Student: What are we starting from?

Tutor: The target is the putative MazG catalytic core of an NTP pyrophosphohydrolase from Leeuwenhoekiella sp.: MDDNLKKVTESHTKIVEDCLKERVRQNEKFGWNRYHHPAEWLMILGEEVGEVNEEGVNYTFSDNEAKQLKALKDMRTELVQVAAVAMAMIEDLDDHHLPIYKHIDKNDTN

The binder is an antibody Fv: VH: QVQLVQSGAEVRKPGASVKVSCKASGDSFRNVGISWVRQAPGQGLEWMGGIYPGYGVTNYAQAFQGRVTITANESTSTAYMELSSLRSEDTAIYYCARGKNMRRKFHYWGAGTLVTVSS VL: DIQMTQSPSTLSASIGDRVTITCRASEGVYRRLAWYQQKPGKAPKLLIYKADYLDSGAPSRFSGSGSGTDFTLTISSLQPDDFATYYCQQYEYYPLTFGGGTKLEIK

A model of the two together, with the target as the first chain:
């Protein structure tokens, strides 16, 4: 393992655990190995990013530290959901979309 | 300012179809979802479905699947809701509503379109 | 579909009273819950989003609380302008669903 990759892995253990727990929760609610058209995934991702943006506005325009802290904690929660959706999108691309184009992908075996 | 302007009241007979329009102004139509919510006389609010015009994606409540078609024209910033096979129970005010950006809560509402279904 | 159950269906109160309305979801919706106010002949107006954030257009006497399945809307000191019907809405899952409404009447 590259030394820089080890550093990132070690510093992100808690973050990755939170994202993986959210991935499990979403699969239990919506099903495992979901298929969506990429436009549908982009809509889903956009909705979750919208929640993050809302917390950014709440933080920026808050007039006291307690409200600012609350907005940042809420933002972290929404970002975990964004990351979980992005992971699900990558999984769907790898499992259901990219293989359709294997016959023209010269780098498939690398 | 963001405004949602809806088409005028409609009267239909049972079995007919109705198409209601919702023209958006004030900011980008591409980055928002437009939803349709109805309210029968003296009753609560019922989400029918929505569209994200920039993505070309629609979602429908199961209760209306097969009877409702939601479309949009980006060049005119107008969303449409068509409800077919009308029954007297479809008599209601039909609202269009949208959030800020991609949000699923409704910051902006049209004034509503009364659709009356009677023989 | 997530069923949203509001209580009470009708509430009578006097100006100055503290009023509390409840909303229960049939499954957990995290904090993705909104409250709307609707006056006769008008479209609904957003008051509260994400369970407890006050929308910029809403009076500060309104507050929300809760997470998961149990949520409340509170009016700290009832004003004449607060006579309306109130709806909760979850926005965690499609289809988006509303509570049955609470009609707030002035005693």
């Amino acid at each position: 393992m590259d030394d820089n990759l080890k550093k990132v892995t070690e510093s992100h253990t808690k973050i990755v655990e939170d994202c993986l727990k959210e991935r499990v929760r979403q699969n239990e609610k919506f099903g495992w190995n979901r298929y969506h058209h990429p436009a549908e995934w982009l809509m889903i991702l956009g909705e979750e990013v919208g929640e993050v943006n809302e917390e950014g506005v709440n933080y920026t325009f808050s007039d006291n530290e307690a409200k600012q802290l609350k907005a940042l904690k809420d933002m972290r929660t929404e970002l975990v959901q964004v990351a979980a959706v992005a992971m699900a999108m990558i999984e769907d691309l790898d499992d259901h979309h990219l293989p359709i184009y294997k016959h023209i992908d010269k780098n498939d075996t690398n | 300012q963001v405004q949602l302007v809806q088409s005028g009241a409609e009267v239909r007979k049972p079995g007919a179809s109705v198409k209601v329009s919702c023209k958006a102004s004030g900011d980008s139509f591409r980055n928002v979802g437009i939803s349709w919510v109805r309210q029968a006389p003296g009753q609560g609010l019922e989400w029918m479905g929505g569209i994200y015009p920039g993505y070309g994606v629609t979602n429908y409540a199961q209760a209306f699947q097969g009877r409702v078609t939601i479309t949009a024209n980006e060049s005119t910033s107008t969303a449409y809701m068509e409800l077919s096979s009308l029954r007297s129970e479809d008599t209601a005010i039909y609202y269009c509503a949208r959030g800020k950006n991609m949000r699923r809560k409704f910051h902006y509402w049209g004034a509503g379109t009364l659709v009356t279904v009677s023989s | 579909d997530i069923q949203m159950t509001q209580s009470p269906s009708t509430l009578s109160a006097s100006i100055g009273d503290r009023v509390t309305i409840t909303c229960r979801a049939s499954e957990g919706v995290y904090r993705r819950l909104a409250w709307y106010q609707q006056k006769p002949g008008k479209a609904p107006k957003l008051l509260i989003y994400k369970a407890d954030y006050l929308d910029s257009g809403a009076p500060s006497r309104f507050s929300g609380s809760g997470s998961g399945t149990d949520f409340t809307l509170t009016i700290s000191s009832l004003q004449p302008d607060d006579f309306a019907t109130y709806y909760c809405q979850q926005y965690e899952y499609y289809p988006l669903t509303f509570g049955g409404g609470t009609k707030l009447e002035i005693k």

Student: Where does it sit?

Tutor: On a helical surface rich in acids, including Glu47, Glu51, Glu54, Glu55, Asp74 and Glu78. Leu42 and Met43 offer a hydrophobic patch, and Arg25 and Lys29 a basic edge. Target residues have no prefix, while H: and L: mark the antibody's heavy and light chains, each numbered sequentially. All structures, and all verdicts on whether a mutation helps binding, are computed rather than measured.

Student: What happens with H:Tyr55→His, H:Arg104→Pro and L:Gly28→Arg together?

Tutor: The mutant ranks far worse than the start, our working design. H:Tyr55 in CDR-H2 lay against Leu42 and Met43, H:Arg104 in CDR-H3 formed salt bridges with Glu47 and Glu48, and L:Gly28 had no lasting contact. The mutant cannot be placed reliably, so its contacts are unknown. Proline removes a charge and constrains the backbone, but any of the three could be responsible.

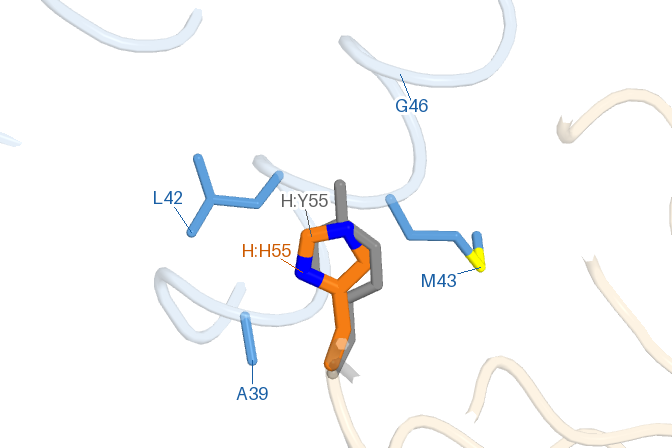
H:Tyr55→His near target Leu42 and Met43, with the old side chain gray, the new one orange and target residues blue. Each close-up shows one of several predicted models, with close polar atoms joined by dashes; the discussion ignores those that don't recur across predictions.

Student: And H:Tyr55→Leu with L:Tyr49→Val?

Tutor: That comes out far behind in the prediction. Besides the ring over Leu42 and Met43, it removes a framework tyrosine that rested on Glu54 and hydrogen-bonded to Asn58. Again no trustworthy binding arrangement emerges, and the two effects cannot be separated.

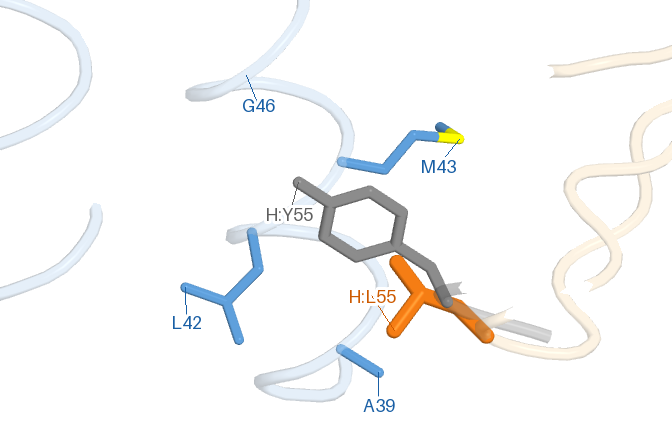
H:Tyr55→Leu beside target Ala39, Leu42, Met43 and Gly46.

Student: What about H:Asn101→Phe?

Tutor: It ranks better and becomes the working design. In CDR-H3, the asparagine only grazed Asn53, whereas phenylalanine lies across Gly50, Asn53, Glu54 and Val57. Glycine leaves room on a helix face, and the ring probably gains by covering that spot. Nearby, H:Met102 shifts toward Gly50 and Glu51, and H:Arg103 loses its hydrogen bond to the Gly50 backbone.

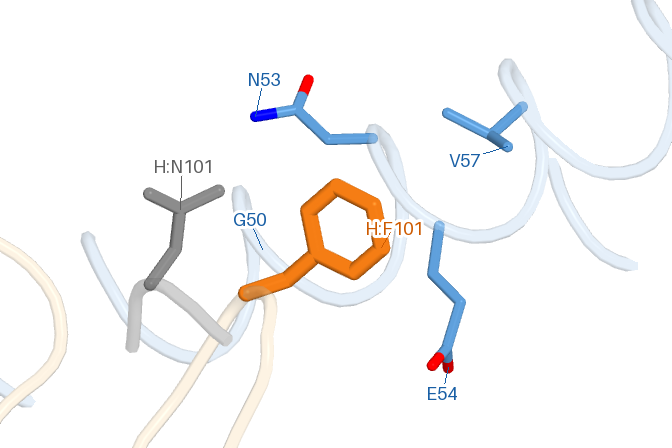
H:Asn101→Phe with target Gly50, Asn53, Glu54 and Val57.

Student: How does L:Tyr49→Val do alone?

Tutor: It is computed to be strongly unfavorable. Valine hardly reaches Glu54, and the hydrogen bond to Asn58 disappears. This framework position seems to need tyrosine's reach and hydroxyl, and the mutation could by itself explain the earlier double mutant's result.

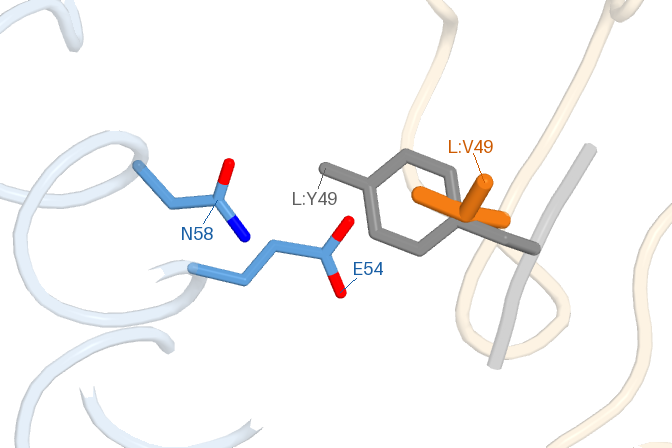
L:Tyr49→Val near target Glu54 and Asn58.

Student: Suppose we combine H:Tyr55→Ala and L:Glu92→His.

Tutor: The prediction puts that far behind. Alanine touches Met43 instead of Leu42, and histidine in CDR-L3 gives up the salt bridge to Arg25, only brushing it and Gln81. H:Phe101 also loses Gly50 and Asn53. Less hydrophobic cover and a lost charge pair are both plausible causes.

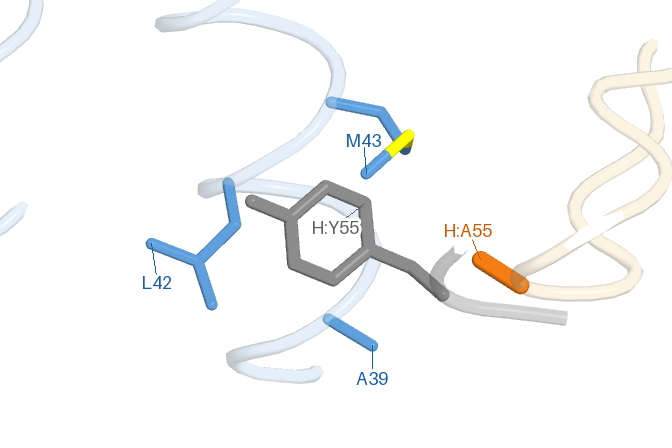
H:Tyr55→Ala beside target Ala39, Leu42 and Met43.

Student: What do H:Gly33→Ala, H:Arg103→Gly and L:Tyr93→Ile do?

Tutor: Together they come out ahead in the prediction, and all three enter the working design. H:33 in CDR-H1 has no persistent contact either way. H:Arg103, by now paired with Glu47, surrenders that salt bridge, while L:Ile93 keeps tyrosine's contacts with Lys29 and Phe30. Elsewhere, L:Tyr53 gains a hydrogen bond to Lys70. The contacts don't clearly explain the gain, though they show that an acidic site needn't have every available arginine.

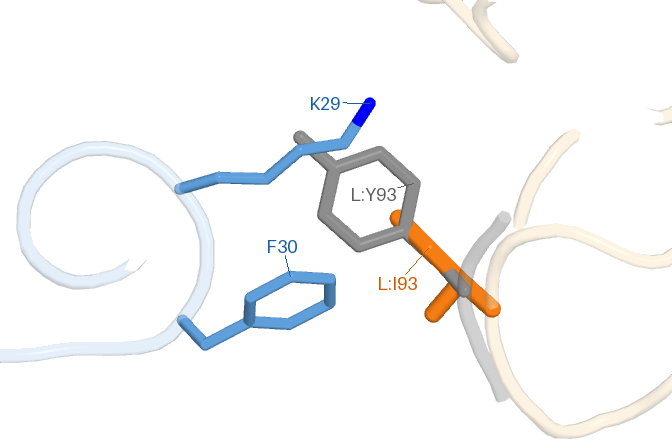
L:Tyr93→Ile with target Lys29 and Phe30.

Student: How about L:Arg32→Tyr with L:Tyr53→Phe?

Tutor: This mutant ranks much worse. L:Arg32 in CDR-L1 made salt bridges with Glu48 and Glu78; tyrosine hydrogen-bonds to Glu78 and Gln81 but offers no charge. In CDR-L2, L:Tyr53 hydrogen-bonded to Glu55, Lys70 and Asp74, whereas phenylalanine, lacking the hydroxyl, only rests on Asn58. Both mutations plausibly leave the acids less well partnered.

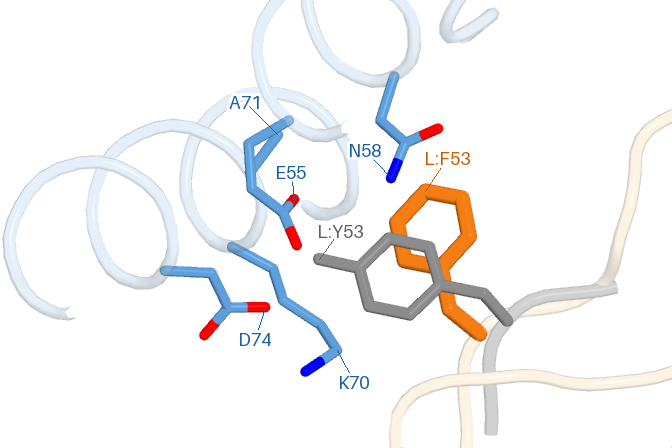
L:Tyr53→Phe among target Glu55, Asn58, Lys70, Ala71 and Asp74.

Student: And H:Tyr52→His, H:Phe101→Asn and H:Lys105→His?

Tutor: The combination is computed to be unfavorable. H:His52 in CDR-H2 keeps the Met43 contact and the hydrogen bond to Glu47. H:Asn101, however, only skims the surface the ring covered, and in CDR-H3 H:His105 replaces salt bridges to Glu51 and Glu54 with a hydrogen bond to Glu54. The reversal at H:101 is a likely contributor, given phenylalanine's earlier gain.

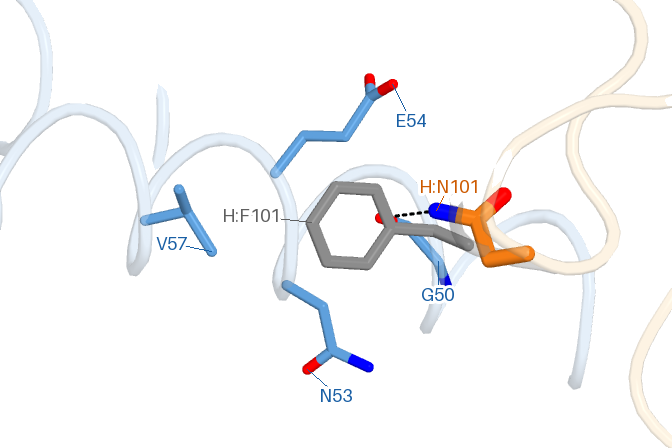
H:Phe101→Asn near target Gly50, Asn53, Glu54 and Val57.

Student: What if H:Tyr52→His is paired with H:Met102→Asn?

Tutor: That pair ranks better and is carried into the working design. Histidine stays against Met43 but lets go of Glu47. Where methionine merely lay against Gly46 and Glu47, asparagine keeps touching Glu47 and hydrogen-bonds to its backbone and to Glu51. A small amide may suit this polar spot better, although neither mutation is tested alone.

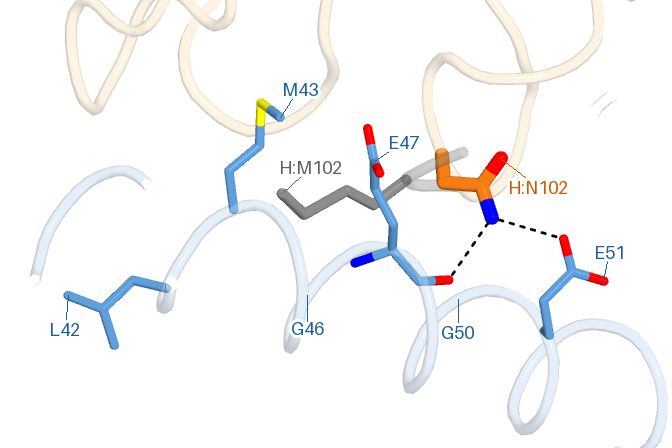
H:Met102→Asn with target Gly46, Glu47, Gly50 and Glu51.

Student: Does L:Asp55→Glu change anything?

Tutor: It ranks about level, so the working design keeps aspartate. Neither acid makes a lasting target contact from this CDR-L2 position, so an extra methylene presumably has little to affect.

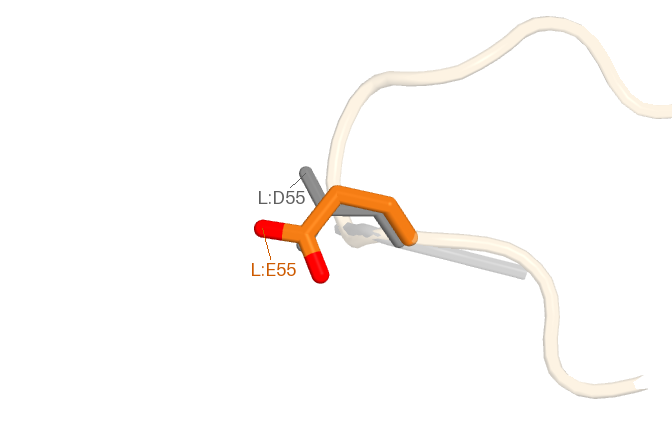
L:Asp55→Glu, with no target residue near enough to draw.

Student: What about H:Lys105→Thr?

Tutor: It falls far behind in the prediction. Lysine bridged Glu51 and Glu54, while short, neutral threonine scarcely meets Glu54. H:Asn102 also loses its bond to the Glu47 backbone, and new light-chain contacts with Glu51 do not compensate. A long cation seems needed here, which also fits the mutant carrying H:His105.

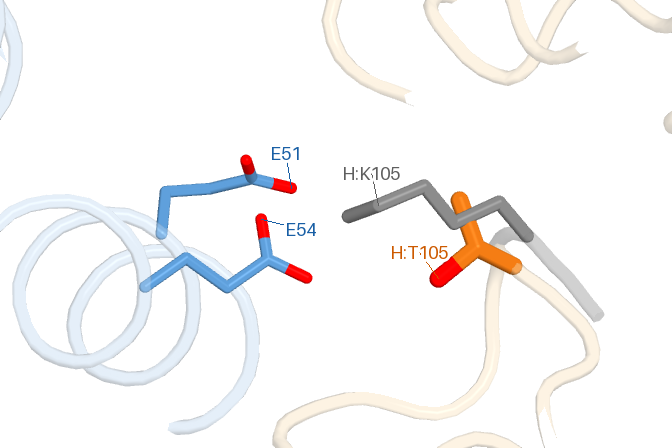
H:Lys105→Thr near target Glu51 and Glu54.

Student: And H:Pro53→Ile together with L:Tyr30→Ile?

Tutor: The predicted result is essentially unchanged, and neither is kept. H:53 in CDR-H2 stays out of steady contact. In CDR-L1, tyrosine was only brushing Thr77, Glu78 and Gln81, and isoleucine leans on Arg25 instead. That looks like one modest contact traded for another.

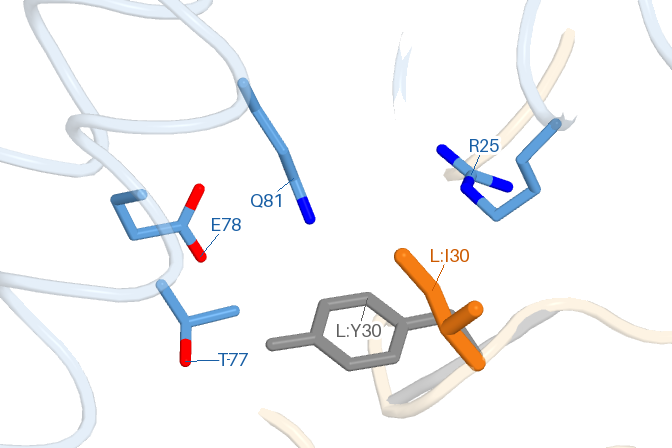
L:Tyr30→Ile among target Arg25, Thr77, Glu78 and Gln81.

Student: How does L:Glu92→Asp fare?

Tutor: It is computed to be about neutral, and glutamate stays. Glutamate paired with Arg25 and Lys29; the shorter aspartate keeps only Lys29. The Arg25 salt bridge apparently adds little.

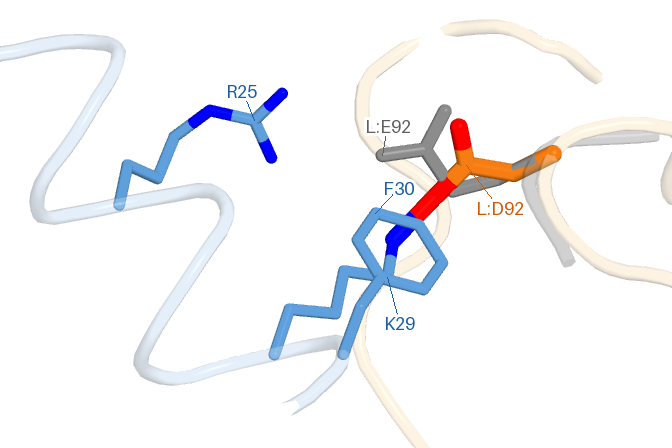
L:Glu92→Asp beside target Arg25, Lys29 and Phe30.

Student: What does H:Asn102→Arg do?

Tutor: It ranks worse. Arginine touches Gly46 but forms no salt bridge, and the hydrogen bonds to Glu51 and the Glu47 backbone are gone. Positive charge probably helps only where the side chain's geometry lets it meet an acid.

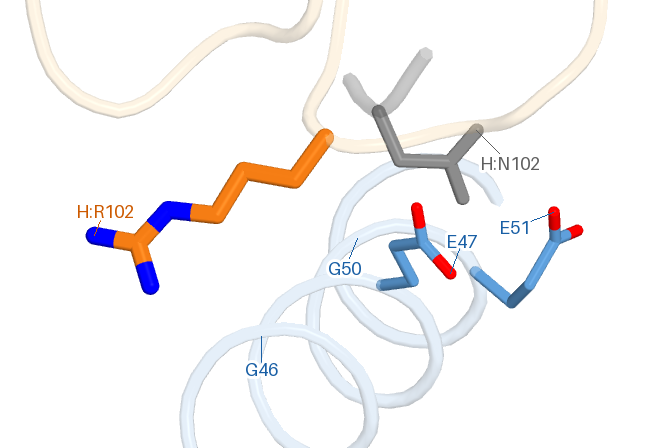
H:Asn102→Arg with target Gly46, Glu47, Gly50 and Glu51.

Student: And H:Phe101→Ile with L:Arg31→His?

Tutor: That pair is computed to be strongly unfavorable. Isoleucine keeps Gly50 and Glu54 but misses Asn53 and Val57. In CDR-L1, histidine loses the salt bridge to Asp74 and makes no lasting contact, though it also removes a positive charge near Lys70. Either mutation could carry the cost.

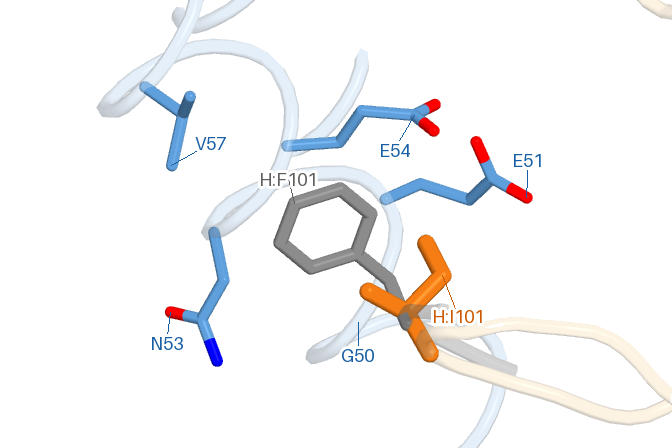
H:Phe101→Ile near target Gly50, Asn53, Glu54 and Val57.

Student: What about L:Glu92→Ser?

Tutor: The prediction shows little difference, and the working design stands. Serine loses the salt bridges to Arg25 and Lys29, while L:Tyr30 settles against those residues. The acid therefore seems dispensable. That shifts suspicion toward H:Tyr55→Ala in the mutant containing L:His92, although histidine could have its own cost.

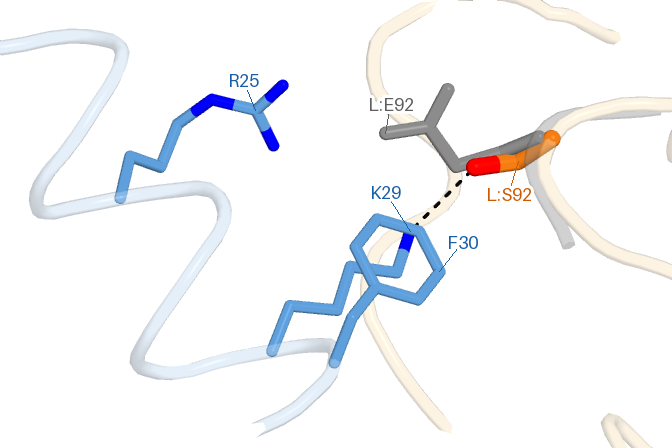
L:Glu92→Ser beside target Arg25, Lys29 and Phe30.

Student: How does L:Tyr53→Val do?

Tutor: It comes out behind in the prediction. Tyrosine hydrogen-bonded to Glu55 and Asp74 and lay against Asn58 and Lys70. Valine only grazes the latter pair, and L:Arg31 loses its salt bridge to Asp74. Taken with the phenylalanine mutant, this suggests that both ring and hydroxyl are useful.

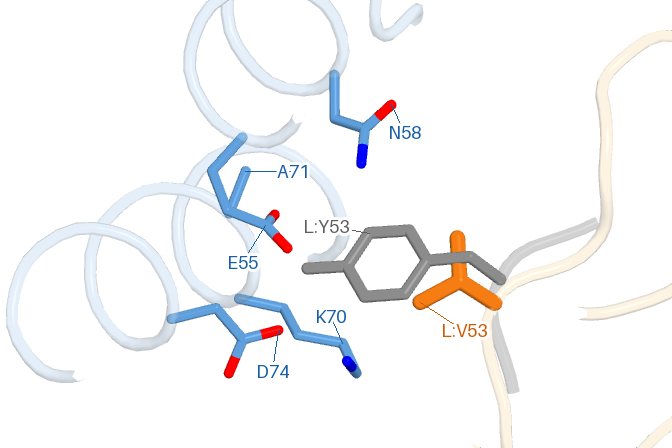
L:Tyr53→Val among target Glu55, Asn58, Lys70, Ala71 and Asp74.

Student: Which design is best overall?

Tutor: The one carrying H:Gly33→Ala, H:Tyr52→His, H:Asn101→Phe, H:Met102→Asn, H:Arg103→Gly and L:Tyr93→Ile. It ranks far better than the start, though its modelled interface is only moderately confident and real binding is unknown.

Its sequence is: VH: QVQLVQSGAEVRKPGASVKVSCKASGDSFRNVAISWVRQAPGQGLEWMGGIHPGYGVTNYAQAFQGRVTITANESTSTAYMELSSLRSEDTAIYYCARGKFNGRKFHYWGAGTLVTVSS VL: DIQMTQSPSTLSASIGDRVTITCRASEGVYRRLAWYQQKPGKAPKLLIYKADYLDSGAPSRFSGSGSGTDFTLTISSLQPDDFATYYCQQYEIYPLTFGGGTKLEIK

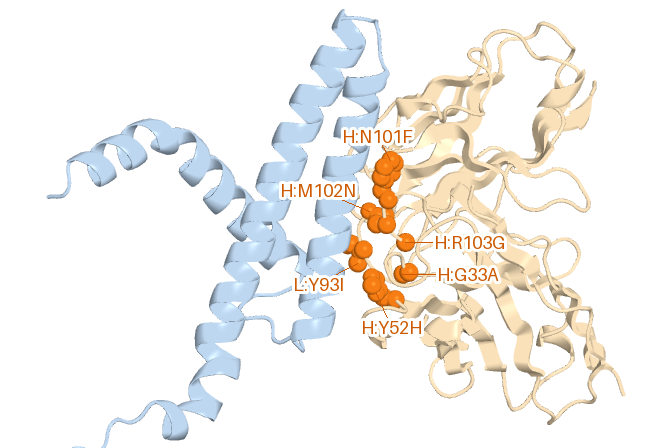
The whole final complex, with the target pale blue, the binder pale orange and side chains that differ from the start as orange spheres.

Student: So what does this target want from a binder?

Tutor: The predictions favor well-placed cations and aromatic rings. The clearest cases are lysine at H:105 between Glu51 and Glu54, phenylalanine at H:101 over Gly50 and Val57, and tyrosines at L:49 and L:53, which combine surface contact with hydrogen bonds. At H:102, a small amide reaching Glu47 and Glu51 is preferred to arginine.

They also support keeping H:Tyr55 over Leu42 and Met43, and H:Arg104, L:Arg31 and L:Arg32 against the acids, though these were only changed alongside other mutations. L:92 and L:55 tolerate the single substitutions tried, and L:30 appears permissive too.

What the predictions disfavor is shrinking the interface aromatics to small side chains, removing the charge at H:105, and adding a cation where it displaces hydrogen bonds without reaching an acid.